Biochemist: What is the target, and where does the binder sit?

Structural biologist: It is an ASCH domain-containing protein from Burkholderiaceae, possibly just one domain of it. A strand of the 94-residue minibinder pairs with an exposed target strand, while its helices and loops meet the surrounding surface. All structures and binding changes here are computed, with no measurement to confirm them.

Biochemist: These are the starting sequences.

Target: MKRGTCSLAWSWDFDGESIPAAGDIQIVLDRHGRPALVLRVTEVHIVPFDCVGAEFAASEGEGDLSLMHWRTEHWRFFTDECSRIGRVADISMPLICERFEVLYTLMPIQRSERLLTGY

Binder: EEEEEEEEEEEEEEEELKEAIESILNAVKKYIKFVQSVGDDADSEEIEKRLRRKIKRAIRIAKERGIPIVERERSPNFGGEGGVNVLHIKLPKQ

A model of the two together, with the target as the first chain:
């Protein structure tokens, strides 16, 4: 099960918003804007892209859970994000790495699993 | 003194913020329980809309009390169309 996620620190600054902190609540919405999951942030670390370790990469619950798969997909994603905010992707770009616990969710059905797994 | 009064005011304000956040969570929990109980039954649309409206009201009240609530796309994402949207609620400090 997915227990972690990350985002580009530069995006939070570009959007003018404070980064997540431990204890924060996240309500995950489906494609129709309806609540599907409630998460609580348990840890936040700022980590350069090239310093993300295999254990955190596996906690995101994506693909084969490998660090290599994580790096490939996230480099592509964060390169696109950098373009959006007028930045150039760099291996040391700071990531906001979060761990979380699920407080409440729909019953274990295809929909909830897709939101947690990112599919 | 003013220092003691200020500390009591901060504690009272923190409790009000926690109550507003709990109201959001309770409303969301009621919504999710309802959706689970009816499954894919479309005849419950009116009740679902009422529960969603209660969530929106709880969020509005929390924002009026100064709780930062931001709708944001989660990263990394999650198909080719961007990510799953999230309402991020900042908790008052412990």
């Amino acid at each position: 099960m997915k227990r972690g996620t990350c985002s580009l620190a530069w995006s939070w600054d570009f959007d003018g918003e404070s980064i997540p902190a431990a204890g924060d609540i996240q309500i995950v919405l489906d494609r129709h804007g309806r609540p599907a999951l409630v998460l609580r942030v348990t840890e936040v670390h700022i980590v350069p892209f090239d310093c993300v370790g295999a254990e955190f990469a596996a906690s995101e619950g994506e693909g084969d859970l490998s660090l290599m798969h994580w790096r490939t997909e996230h480099w592509r994603f964060f390169t696109d994000e950098c373009s959006r905010i007028g930045r150039v992707a760099d291996i040391s770009m700071p990531l906001i790495c979060e761990r979380f616990e699920v407080l409440y969710t729909l019953m274990p059905i295809q929909r909830s699993e897709r939101l947690l797994t990112g599919y | 003194e003013e220092e003691e009064e200020e500390e009591e005011e901060e504690e009272e304000e923190e409790e009000e913020l926690k109550e507003a956040i709990e109201s959001i969570l309770n409303a969301v929990k009621k919504y999710i329980k309802f959706v689970q109980s009816v499954g894919d039954d479309a005849d419950s649309e009116e009740i679902e809309k009422r529960l969603r409206r209660k969530i929106k009201r709880a969020i509005r009240i929390a924002k009026e009390r100064g709780i930062p609530i931001v709708e944001r796309e989660r990263s990394p994402n999650f198909g080719g169309e961007g990510g799953v949207n999230v309402l991020h609620i900042k908790l008052p400090k412990q």

Each swap is in the binder and is compared with the current lead, initially this design. Trial 1 is K29R, where the first helix rests against target Y104. What happens?

Structural biologist: Predicted binding is essentially unchanged. Arginine keeps that contact, probably because either long side chain can lie along the ring. The swap is not kept.

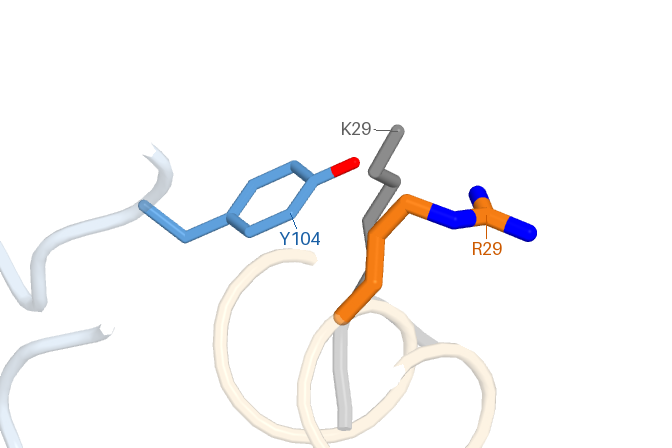
K29R beside target Y104, with the old side chain gray, the new one orange and target residues blue. These views use one predicted model apiece and draw its polar contacts as dashes; the discussion ignores those that don't recur across predictions.

Biochemist: Trial 2 is F78H, in a loop touching target K2.

Structural biologist: Predicted binding stays about level, so phenylalanine remains. Histidine meets target E62 instead, perhaps trading one modest contact for another.

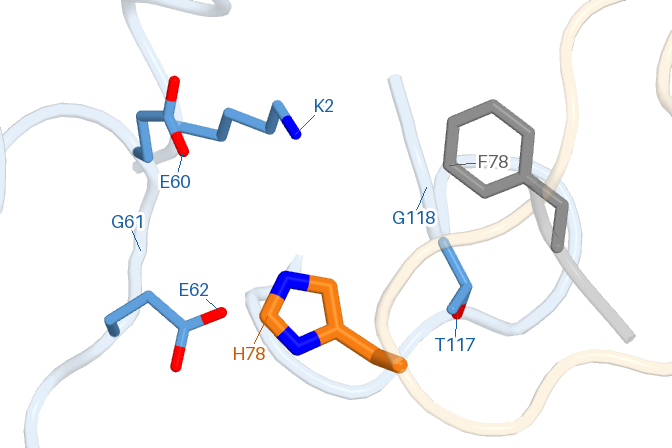
F78H with target K2, E60 and E62.

Biochemist: R52, in the second helix, sits near the like-charged target R34. What about R52Q in trial 3?

Structural biologist: It leaves predicted binding about the same and is dropped. Glutamine only grazes target R34, and binder I89 loses contact with target I27. Removing the repulsion brings no evident gain.

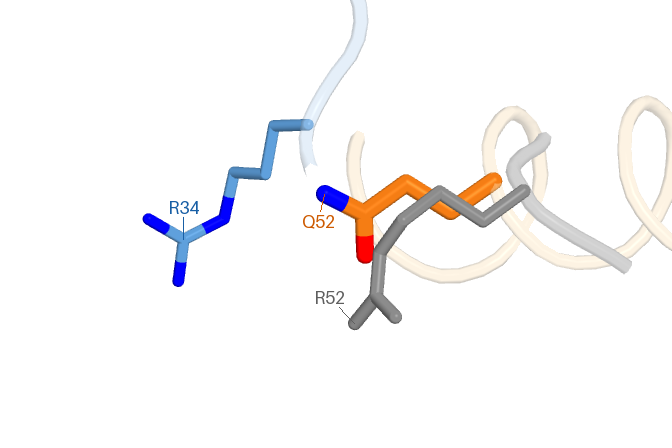
R52Q near target R34.

Biochemist: Trial 4 changes that same neighbor of target R34 with R52L.

Structural biologist: Again, predicted binding is unchanged. Leucine leans on target R34, and binder R74 gains a hydrogen bond to target Q26. The charge pairing seems to cost little, and R52 stays.

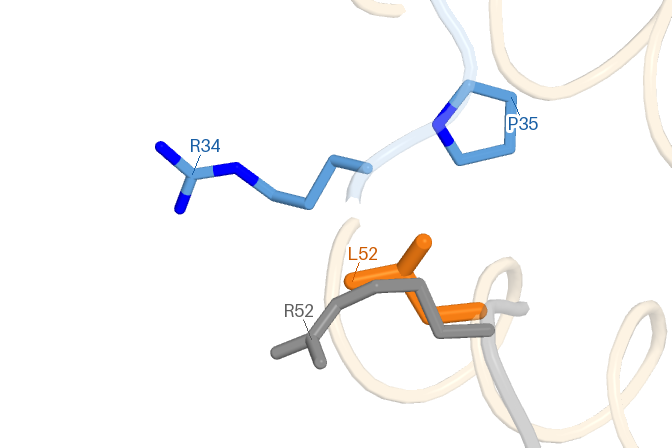
R52L with target R34 and P35.

Biochemist: Trial 5 is L25T. This first-helix leucine only brushes target I25 and V38.

Structural biologist: Predicted binding is sharply reduced, with no reliable placement of the binder. Such light contacts don't explain that. Threonine is polar and less suited to helices, so it may disturb the binder's own packing.

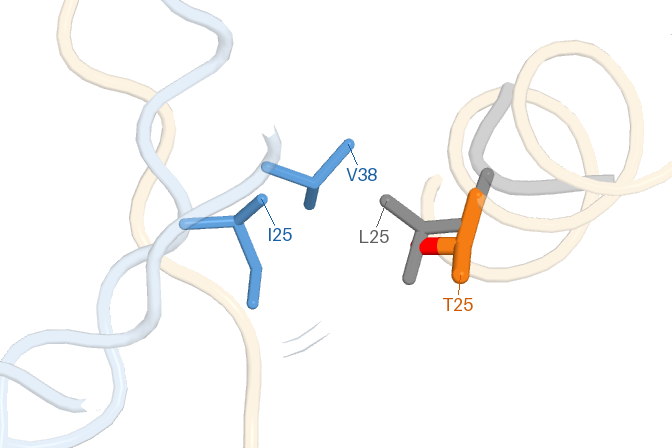
L25T near target I25 and V38.

Biochemist: Trial 6, R52D, reverses the charge facing target R34.

Structural biologist: Predicted binding is greatly reduced, and the complex cannot be modelled with confidence. Since glutamine and leucine are tolerated, aspartate itself is the likely problem. It favors helices poorly and might repel binder E48, one turn away.

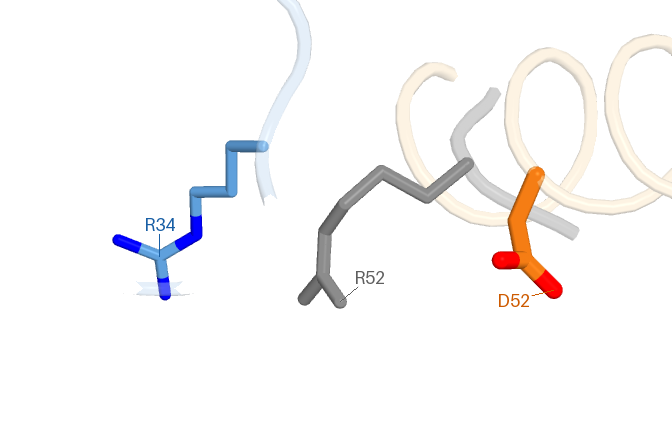
R52D beside target R34.

Biochemist: Trial 7 is R72A. This strand arginine lies against target W12 and forms salt bridges with target D15 and E17.

Structural biologist: The result is a large reduction in predicted binding, leaving no dependable pose. Alanine offers neither charge for the acids nor reach toward the ring, which suggests arginine is an anchor.

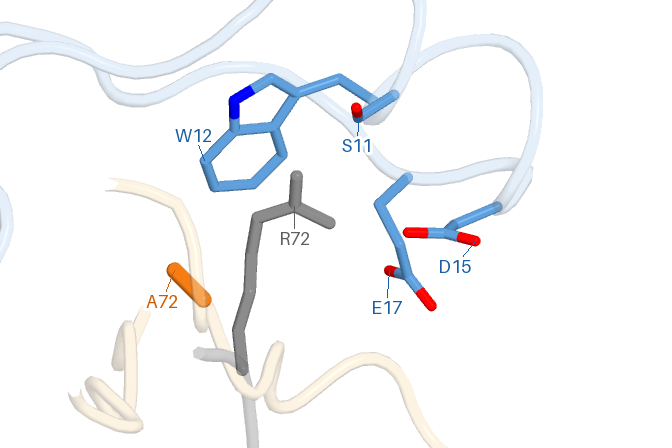
R72A with target W12, D15 and E17.

Biochemist: In trial 8, Y31W replaces a first-helix ring touching target R34 and P35.

Structural biologist: Predicted binding is reduced. Tryptophan keeps those contacts and adds target L106, while binder V28 reaches target P35 and binder S75 hydrogen-bonds to target E62. These gains don't explain the decline; tyrosine's shape or hydroxyl may fit better.

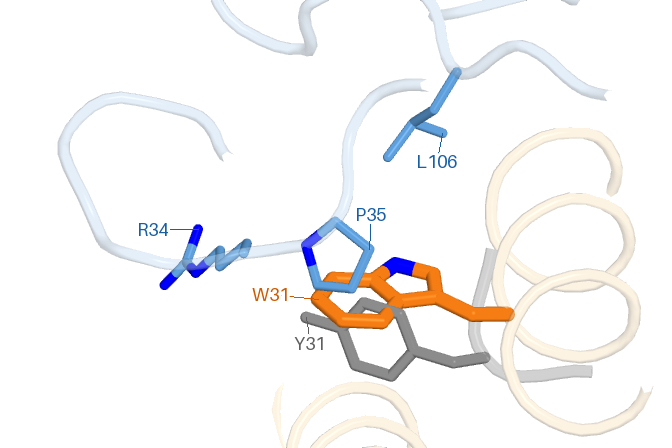
Y31W among target R34, P35 and L106.

Biochemist: Trial 9 is H88K, on the pairing strand. Histidine touches target P20 and hydrogen-bonds to target D24 and Q26.

Structural biologist: Here predicted binding is reduced. Lysine gives up those partners for target W12, and binder L91 loses its backbone hydrogen bond to target D24. A compact polar ring probably suits this spot better than a flexible chain.

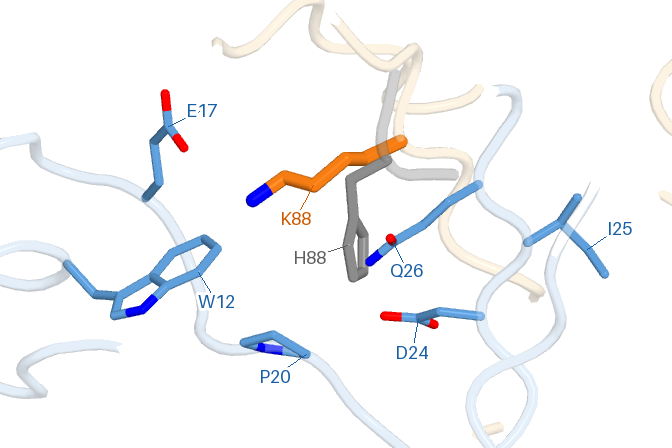
H88K with target W12, P20, D24 and Q26.

Biochemist: Trial 10 is R74K+I89F. Loop residue R74 skims target K2, T5, Q26, V28, L39 and F100. I89 pairs its backbone with target I25 and nestles against target I25 and I27.

Structural biologist: Together they leave predicted binding greatly reduced and the pose uncertain. Phenylalanine might crowd the paired strands, but neither swap is isolated. The starting design is still the current lead.

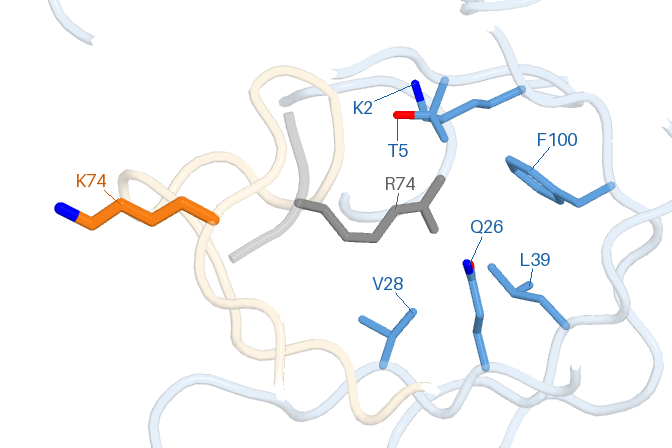
R74K near target K2, T5, Q26 and V28.

Biochemist: Trial 11 is R74A, at that same lightly touching loop position.

Structural biologist: Predicted binding is improved, and this becomes the current lead. Alanine just grazes target F77. Binder N77, F78 and L87 gain contacts with target E62, V28 and I27, respectively, although binder H88 lets go of target P20 and D24. Removing a bulky, loosely engaged side chain may let the loop settle.

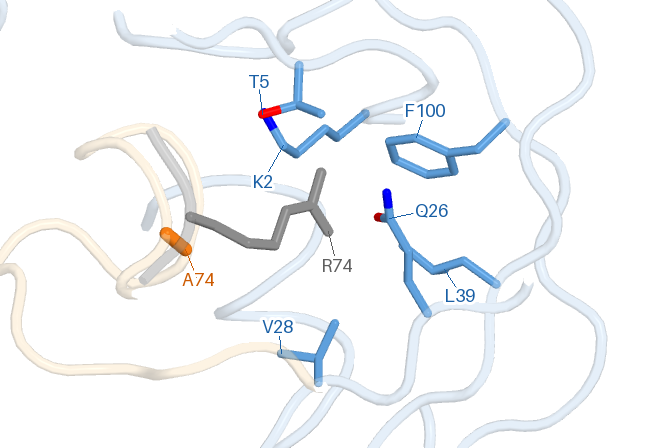
R74A near target K2, T5, Q26 and V28.

Biochemist: Trial 12 adds L91V. Just past the pairing strand, leucine touches target G23 and makes a backbone hydrogen bond to target D24.

Structural biologist: This gives improved predicted binding and is carried forward. Valine retains both interactions and also fits against target D24 and I25, while binder L25 loses contact with target I25. Valine's preference for extended backbone may steady the strand's end.

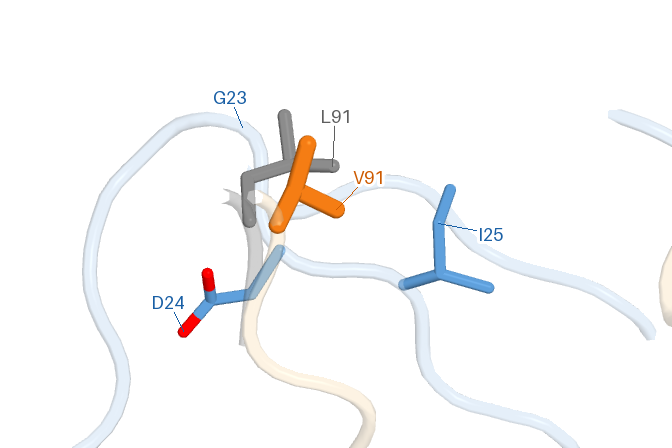
L91V with target G23, D24 and I25.

Biochemist: Trial 13 is S75P+F78L, both in the loop. In the current lead, S75 hydrogen-bonds to target T5, and F78 contacts target K2, T5, V28, L39 and F100.

Structural biologist: With the pair, predicted binding is improved, so both join the current lead. Proline lightly meets target T5, C6 and F77, and leucine rests on target T5. Binder E73 gains a salt bridge to target R84, and binder L25 and V28 engage target I25 and P35. A stiffer loop may help, but neither swap can take the credit alone.

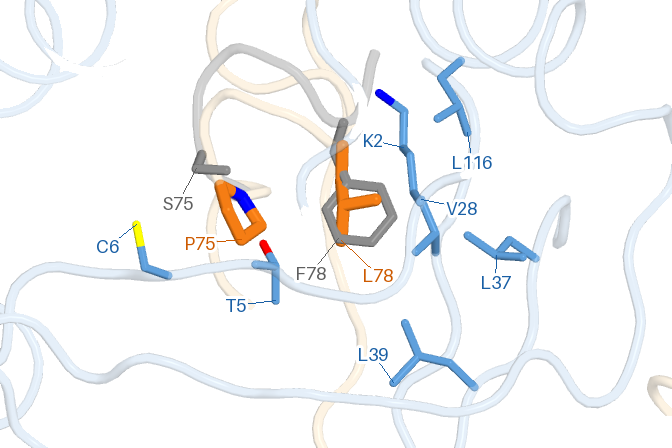
S75P+F78L with target K2, T5, C6, V28 and L39.

Biochemist: Trial 14 is I55L, at a second-helix residue that brushes target P35.

Structural biologist: Predicted binding is effectively unchanged, so isoleucine stays. Leucine makes equally faint contact, and a few first-helix contacts shift. Either hydrophobic shape seems acceptable.

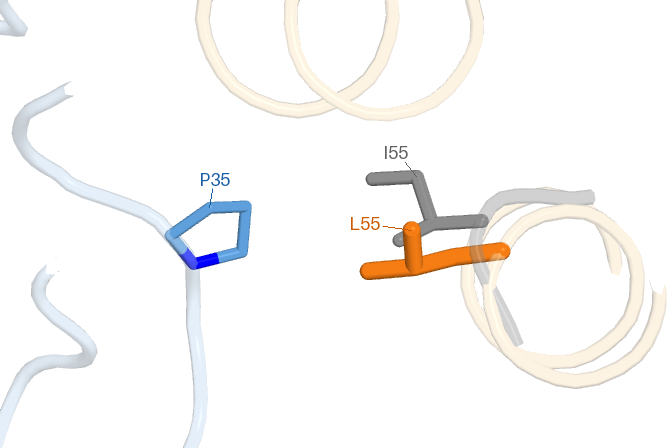
I55L near target P35.

Biochemist: Trial 15, V84A, shortens a loop residue lying against target D30 and L116.

Structural biologist: Predicted binding holds about steady, and the swap is set aside. Alanine only skirts target V28 through R31, suggesting valine's contacts contribute little.

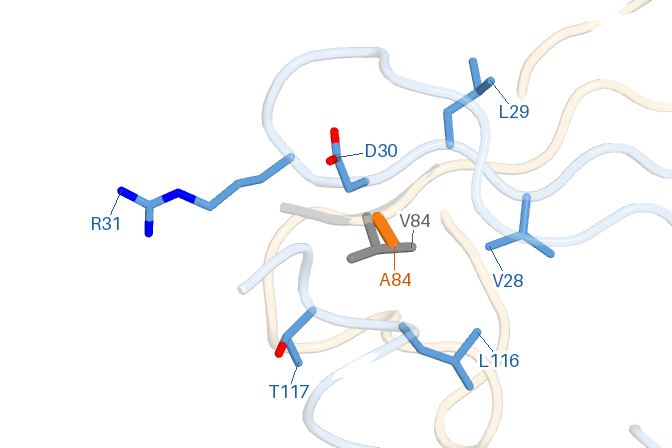
V84A with target V28, D30, R31 and L116.

Biochemist: Trial 16 is R52A. In the current lead, this arginine touches target R34 despite their shared charge.

Structural biologist: Predicted binding is about the same, so R52 remains. Alanine scarcely reaches target R34, while binder Y31 and I55 gain contacts with target R34 and P35. A long side chain appears unnecessary here.

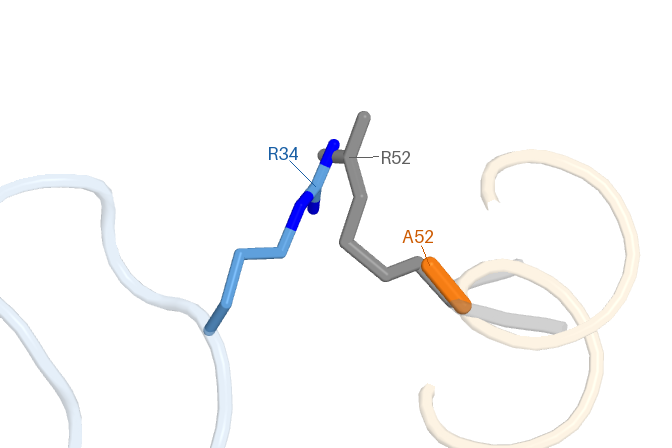
R52A near target R34.

Biochemist: Trial 17, Y31F, removes the hydroxyl from a ring now resting on target P35.

Structural biologist: Predicted binding is severely reduced. Phenylalanine holds no consistent target contact. Binder V28 and V35 lose target P35 and L106, and binder Q36 loses its hydrogen bond to the backbone of target T105. With tryptophan also faring worse, tyrosine's hydroxyl may help position this helix, though no identified hydrogen bond explains it.

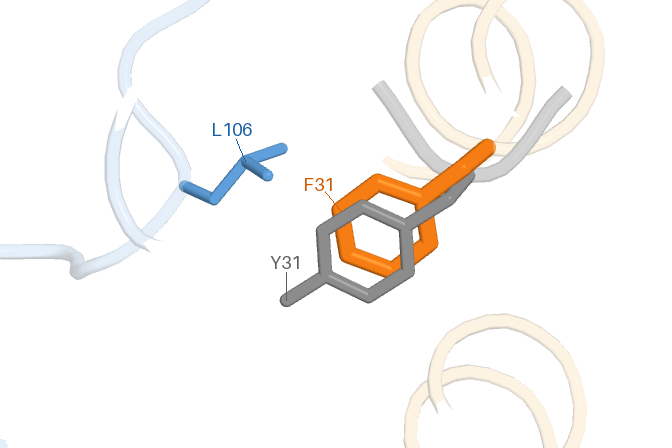
Y31F with target L106.

Biochemist: Which design is best overall?

Structural biologist: The one from trial 13, carrying R74A+S75P+F78L+L91V. Its predicted binding is greatly improved over the start, and its interface is modelled with confidence.

Final binder: EEEEEEEEEEEEEEEELKEAIESILNAVKKYIKFVQSVGDDADSEEIEKRLRRKIKRAIRIAKERGIPIVEREAPPNLGGEGGVNVLHIKVPKQ

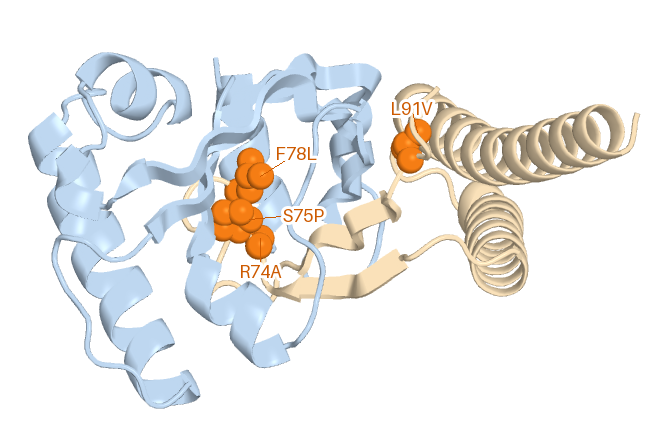
The final complex, with the target pale blue, the binder pale orange and changed side chains as orange spheres.

Biochemist: So what does this target want from a binder?

Structural biologist: The predictions favor a strand whose backbone at 85, 87 and 89 pairs with target L29, I27 and I25. Along it, they favor histidine at 88 for target Q26 and valine at 91, with K90 forming a salt bridge to target D24. Binder 72 suits arginine, which spans target W12, D15 and E17. The first helix does best with leucine at 25 and tyrosine at 31, while binder I32 and V35 cover target Y104 and L106. In the loop, alanine is favored at 74, as are proline at 75 and leucine at 78 together.

Binder 29, 55 and 84 tolerate the modest swaps tried, and 52 accepts neutral residues. The predictions argue against threonine at 25, phenylalanine or tryptophan at 31, aspartate at 52, alanine at 72, lysine at 88, and R74K+I89F as a pair.